Antibody Fv variants against a lipoyl-binding domain

The target is a lipoyl-binding domain-containing protein, or possibly one domain of it. The site is a patch of strands and adjoining loops with several acidic residues, and the binder is an antibody Fv. All structures and binding effects here are inferred by computation, not observed.

Target: MSEVDFTLPQLAETLTEGTVTRWLKQPGDQVAEGEPLVEVETDKVNNQLESPVAGTLSEIVAPEGGTVPVGALLARLRTEKR

Starting Fv: VH: QVQLQESGPGLVKPSETLSLTCTVSGFSLTSYIVHWVRQAPGKGLEWLGVILNSGRTFYNTPFTSRLTISVDTSKNQFSLKLSSVTAADTAVYYCARRDSIGRRHWGQGTLVTVSS VL: EIVLTQSPDFQSVTPKEKVTITCRASQSVGTALHWYQQKPDQSPKLLIKHATTLLSGIPSRFSGSGSGTDFTLTINSLEAEDAATYYCQQPISNQRTFGQGTKLEIK

In silico complex, binder last:
């Protein structure tokens, strides 16, 4: 089992931060690769961010309503593969 | 030129509802993430809550039963209502907005005094 | 609730000197830590976002550092106009909090 950091990506060239509006999964939930995990509000657009791996959502680091910079940790995932 | 202006009554009686408006001008309303913050005289800053573009609100825990934050996008206005006020709610009230390039815009603040 | 504790509460400072203000969080906030300046009878002004990012228009004598629980605001060569109260603030929680403030005065 490997732990994977799920971070806020650079969704637009000038984006510096985003606000979590809603988590679609909870710690302990199984997730598929490409499955929507979280909605993040940037400038004026909500984006659904998808899981990069199949596995389990182990920890939410950025709770709903929180604002974090690009590259910041949003959650940790636990995968069966490296 | 971006401006935020808080407005409302300067005096509110105990047990009544404090009602404030934040009017935004000087830019296109492409984001309406607005925070409300207050500062009691001689004291530090206290975060009250936020309304997001989605319309979702988050309130500071002590205020969850008394605080309502809302928006009227047709008027570029944000509202704060705080019910059942006491003298402890006497403060300068600010609204603050983030623009699309990460700058923060604050109103000048409005003093609200709770007194019988 | 994430408590932010600033040090010192108050400091009398001489122009041209280096000034350091610290902020300690009760639990990790990563790099999600802002610094505000507030002059008497004015609204707060954001100086530094996310620990180290200086906002446009803020003098380069201001800098921020730290991550996790320990953060520092530095004014490298104090100017008279820097006399103000400084607040740290964490945005990572939907229960946003400010530090208690650090007041700088000119000797």

Numbering is sequential along each chain, not by an antibody scheme. Binder residues are marked heavy or light; the rest are the target's. Initially, heavy CDR-H2 lies against Thr19, Thr21 and Glu41, heavy CDR-H3 faces Glu17, and light CDR-L3 runs beside Gly65 and Thr67.

Variant 1. The changes are heavy S100H, light K49S and light P91N. Heavy Ser100 grazes Asp43, light Lys49 hydrogen-bonds to Thr16, and light Pro91 pairs backbones with Thr67. The variant ranks lower than the start. No reliable pose emerges, so contacts cannot explain the loss.

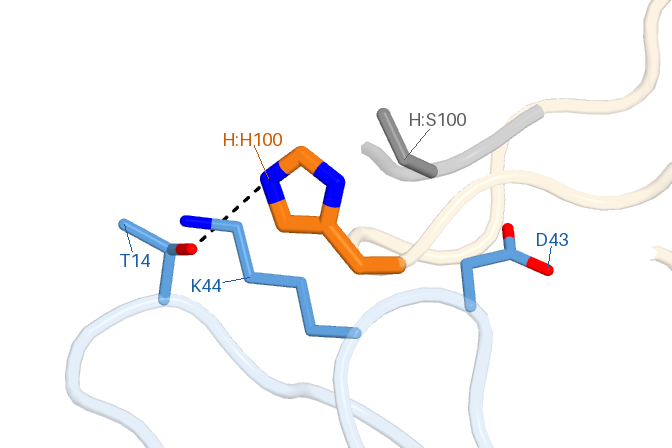
Heavy S100H near Thr14, Asp43 and Lys44, with the old side chain gray, the new one orange and target residues blue. Throughout, dashed lines are the polar contacts of just the one model drawn; only those that persist from model to model count as bonds in the text.

Variant 2. Heavy T30S and S31E alter CDR-H1 residues that brush Lys44 and Asp43, respectively. This is expected to be a weaker binder than the start. Its placement is uncertain, so repulsion between the new glutamate and Asp43 is only a guess.

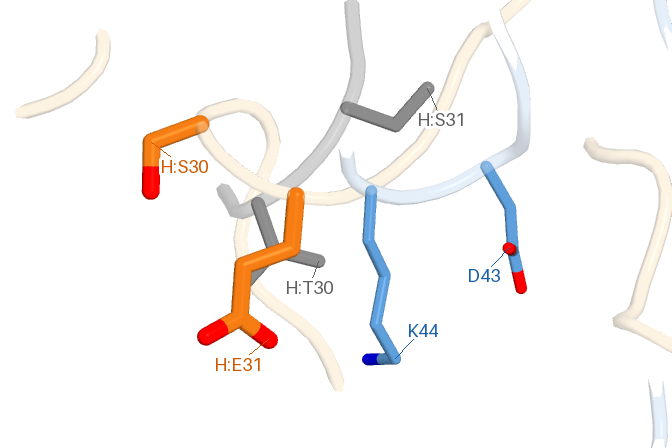
Heavy T30S and S31E beside Asp43 and Lys44.

Variant 3. Heavy I33V and R98L accompany light N94G. Heavy Ile33 skims Glu41, heavy Arg98 forms a salt bridge with Glu17, and light Asn94 grazes Glu64 through Gly66. The ranking is about level, and the start is kept. Heavy Leu98 loses Glu17, while light Gly94 pairs backbones with Glu64, perhaps in compensation.

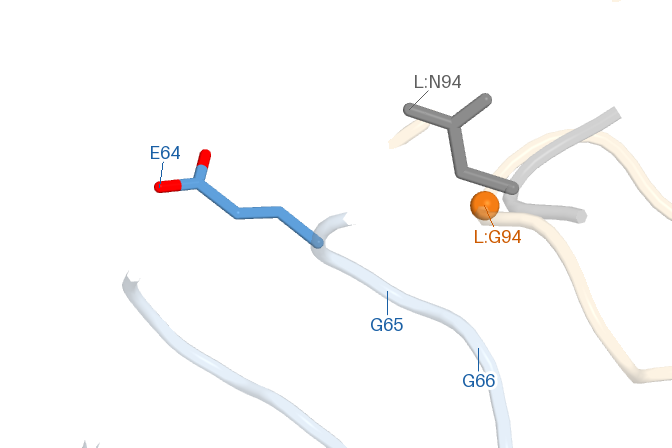
Light N94G beside Glu64, Gly65 and Gly66.

Variant 4. Heavy S54R replaces a serine whose backbone hydrogen-bonds to Glu41, and light I92F an isoleucine just reaching Pro63 and Gly66 through Val68. The variant ranks far higher and becomes the best design so far. Heavy Arg54 forms a salt bridge with Glu39 and rests against Asn46; light Phe92 lies on Pro63 and Val68. Charge pairing and fuller hydrophobic contact may both contribute.

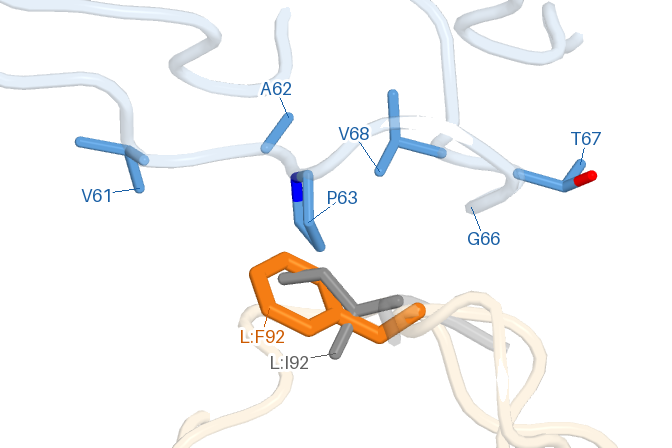
Light I92F with Val61 through Pro63 and Gly66 through Val68.

Variant 5. Heavy R98L replaces the arginine against Glu17 and Asp43, and light F92I the ring on Pro63 and Val68. A weaker binder is expected. Heavy Leu98 has no lasting contact and light Ile92 only glancing ones, although heavy Asp99 and Ile101 pick up Thr67 and Leu15. Since variant 3 tolerates heavy R98L, suspicion falls on the missing ring, without proof.

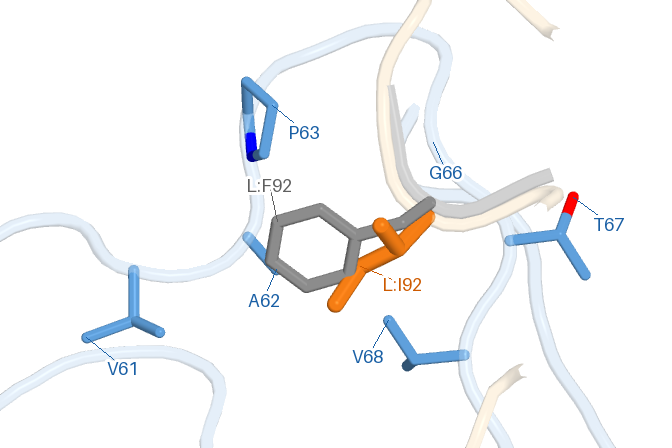
Light F92I near Pro63, Thr67 and Val68.

Variant 6. Heavy N53H and F58R join light S93Y. Heavy Asn53 hydrogen-bonds to Glu41 and Thr42, heavy Phe58 covers Glu64 and Gly65, and light Ser93 brushes Pro63, Gly65 and Gly66. The result ranks far lower. It cannot be placed reliably; histidine may be too bulky beside Glu41, or the phenyl ring may be missed.

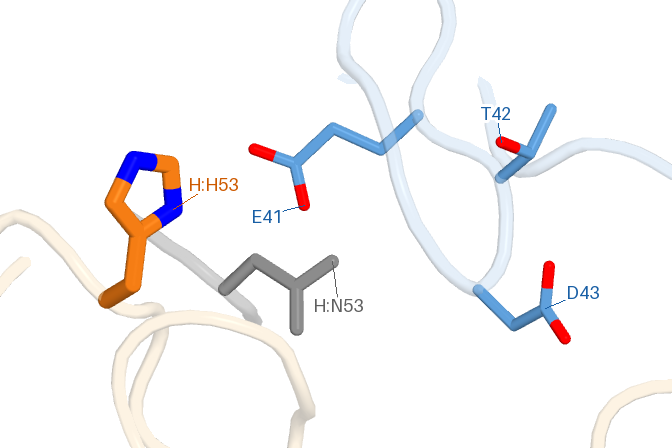
Heavy N53H near Glu41, Thr42 and Asp43, with the variant laid onto the earlier design's pose.

Variant 7. Heavy S31H comes with light N94H and R96Y. Heavy Ser31 grazes Asp43, light Asn94 contacts Glu64 and Gly65, and light Arg96 hydrogen-bonds to Thr67 and the Gly65 backbone. It ranks about the same and is not kept. Light His94 loses a hydrogen bond to Glu64, but light Tyr96 preserves the arginine's bonds, suggesting that hydrogen bonding matters more than charge there.

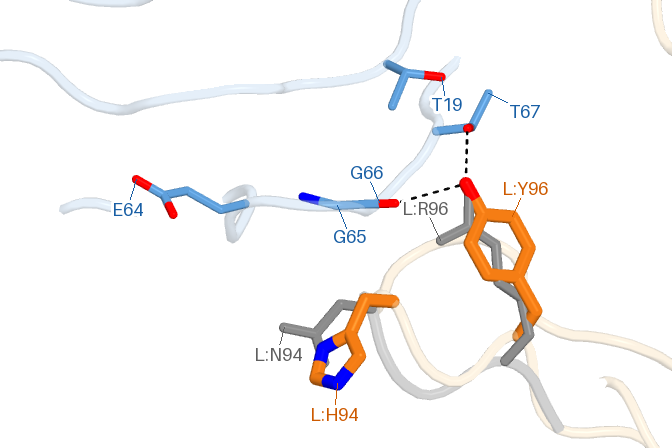
Light R96Y and N94H with Thr19 and Glu64 through Thr67.

Variant 8. The changes are heavy L52I, heavy S100T and light F92I. Heavy Leu52 sits on Thr19 and Thr21, heavy Ser100 skims Asp43 and Lys44, and light Phe92 covers Pro63 and Val68. This is expected to be a far weaker binder. No dependable pose results. Branching near the backbone in the heavy loops may compound the loss of the ring.

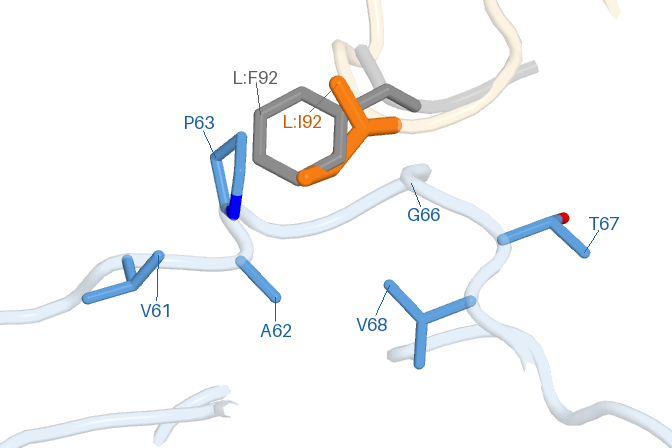
Light F92I with Val61 through Pro63 and Gly66 through Val68.

Variant 9. Heavy R54Y and R56W put aromatics into CDR-H2. Heavy Arg54 contacts Glu39 and Asn46, while heavy Arg56 pairs with Glu64 and hydrogen-bonds to the Thr21 backbone. The variant ranks far lower. The Fv docks differently, with heavy Trp56 on Ser2 and Val4 and heavy Tyr54 lacking a stable partner. The arginines probably help orient it on this acidic face.

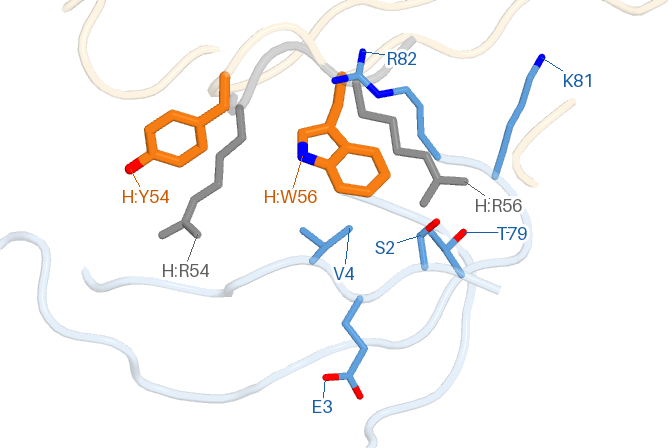
Heavy R56W and R54Y with Ser2 through Val4, Thr79, Lys81 and Arg82, the old binder laid onto the variant's pose.

Variant 10. Heavy N53S is combined with light L55Q and N94Q. Heavy Asn53 bonds to Glu41 and Thr42, light Leu55 has no regular contact, and light Asn94 meets Glu64 and Gly65. A far stronger binder is expected, making this the best design so far. Heavy Ser53 keeps the backbone bond to Glu41 and hydrogen-bonds to the Asp43 backbone. Heavy Leu52 and Arg54 close onto Glu41, while contacts with Glu64 fall away, including the heavy Arg56 salt bridge. The smaller serine may let CDR-H2 settle closer, though its effect is not isolated.

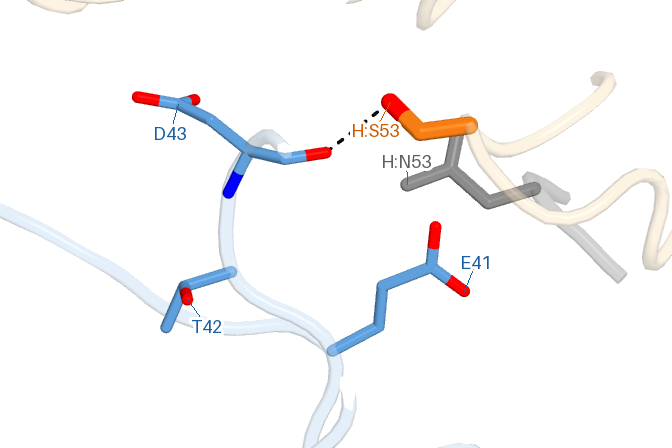
Heavy N53S beside Glu41, Thr42 and Asp43.

Variant 11. Heavy R54I and G102A accompany light F92Y. Heavy Arg54 lies against Glu41 and Asn46, heavy Gly102 grazes Glu17, and light Phe92 covers Ala62, Pro63 and Val68. It ranks far lower than variant 10. Heavy Ile54 trades Glu41 for Thr21; light Tyr92 hydrogen-bonds to the Val61 backbone but leaves Ala62. Isoleucine may suit the acidic surface poorly, and the added hydroxyl may displace the ring.

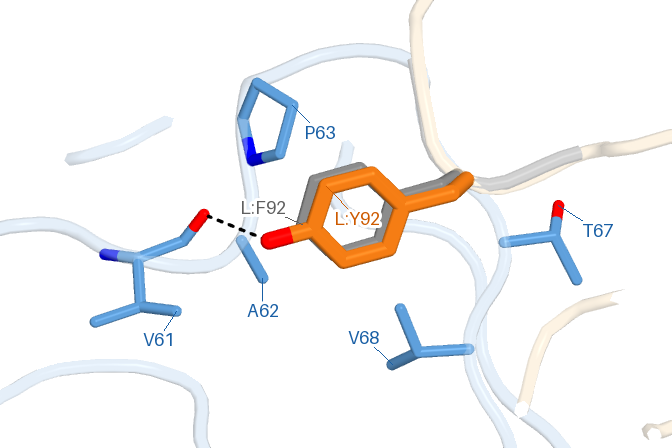
Light F92Y near Val61, Ala62, Pro63 and Val68.

Variant 12. Heavy S100V replaces a serine brushing Asp43, and light R96L the arginine bonded to Gly65 and Thr67. The expectation is a far weaker binder. Heavy Val100 presses against Asp43, light Leu96 holds no contact, and heavy Arg54 lets go of Glu41. Unlike tyrosine, leucine offers no side-chain hydrogen bond, a likely part of the loss.

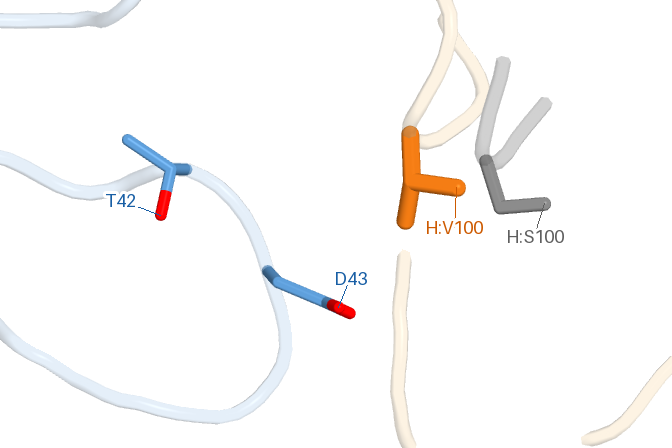
Heavy S100V beside Thr42 and Asp43.

Variant 13. Heavy T30S and S31E return, with light K49Y. Heavy Thr30 skims Lys44, heavy Ser31 rests on Asp43, and light Lys49, in the framework, hydrogen-bonds to Thr16. The variant ranks higher and is now the best design so far. The heavy Ser30 backbone bonds to Lys44, and heavy Glu31 lies against that lysine. Light Tyr49 gives up Thr16, which light His50 now touches. The same heavy pair ranks lower in variant 2, so its effect may depend on the remodelled CDR-H2, or the gain may come from light K49Y.

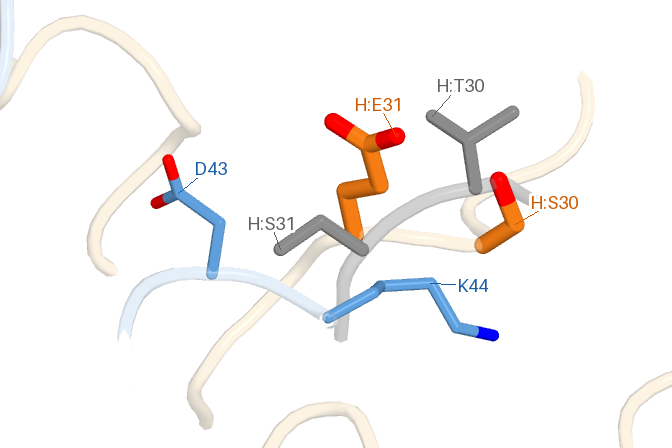
Heavy T30S and S31E with Asp43 and Lys44.

Variant 14. Heavy S53E and R54T join light F92Y. Heavy Ser53 contacts Glu41, Asp43 and Lys44, heavy Arg54 spans Glu41 and Lys44 through Asn46, and light Phe92 covers Val61 through Pro63 and Val68. Against variant 13, it ranks far lower. Heavy Glu53 makes hydrogen bonds but brings negative charge close to Asp43, heavy Thr54 misses Val45 and Asn46, and light Tyr92 covers less of its patch. Repulsion and lost packing plausibly add up.

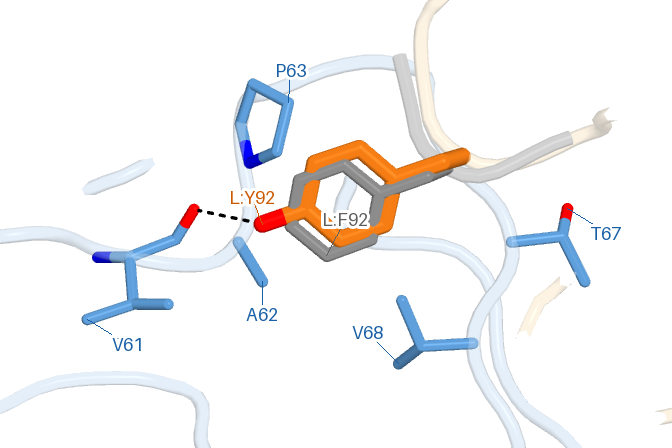
Light F92Y beside Val61 through Pro63, Thr67 and Val68.

Variant 15. Heavy S30R replaces the serine bonded to Lys44, and heavy R54G the arginine across Glu41 and Lys44 through Asn46. This is expected to be a weaker binder. Heavy Arg30 finds no steady partner, and heavy Gly54 retains only the backbone bond to Glu41. A looser hold around Lys44 is the likely cost.

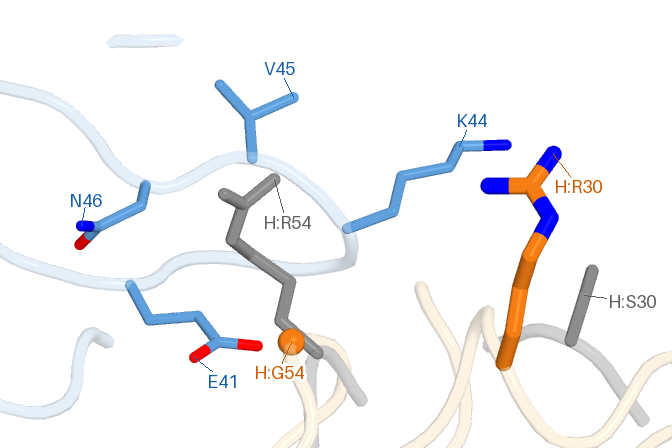
Heavy R54G and S30R with Glu41, Lys44, Val45 and Asn46.

The best design overall is variant 13, expected to be a far stronger binder than the start. It carries heavy T30S, S31E, N53S and S54R, and light K49Y, L55Q, I92F and N94Q.

Final Fv: VH: QVQLQESGPGLVKPSETLSLTCTVSGFSLSEYIVHWVRQAPGKGLEWLGVILSRGRTFYNTPFTSRLTISVDTSKNQFSLKLSSVTAADTAVYYCARRDSIGRRHWGQGTLVTVSS VL: EIVLTQSPDFQSVTPKEKVTITCRASQSVGTALHWYQQKPDQSPKLLIYHATTLQSGIPSRFSGSGSGTDFTLTINSLEAEDAATYYCQQPFSQQRTFGQGTKLEIK

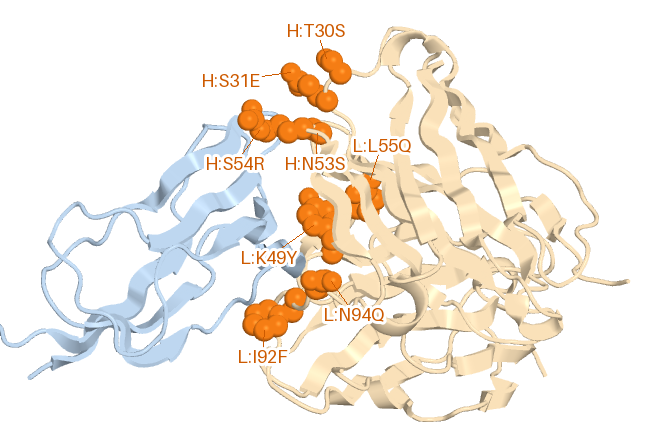
The final complex, with the target pale blue, the binder pale orange and side chains that differ from the start as orange spheres.

Because the changes come in groups, preferences at single positions are inferences. Along Glu41 through Asn46, the predictions favor a small, uncharged serine at heavy 53 and a long, positive arginine at heavy 54, flanked by heavy Leu52 on Thr19 and Glu41 and by heavy Ser30 and Glu31 on Lys44. Along Val61 through Val68, they favor phenylalanine at light 92, a hydrogen-bond donor such as arginine or tyrosine at light 96, backbone pairing by light Pro91, and heavy Phe58 on Gly65. Heavy Arg98, heavy Arg104 and light His50 engage Glu17, although heavy Arg98 appears replaceable in one combination. The predictions argue against histidine or glutamate at heavy 53, uncharged replacements at heavy 54, isoleucine or tyrosine at light 92, and leucine at light 96.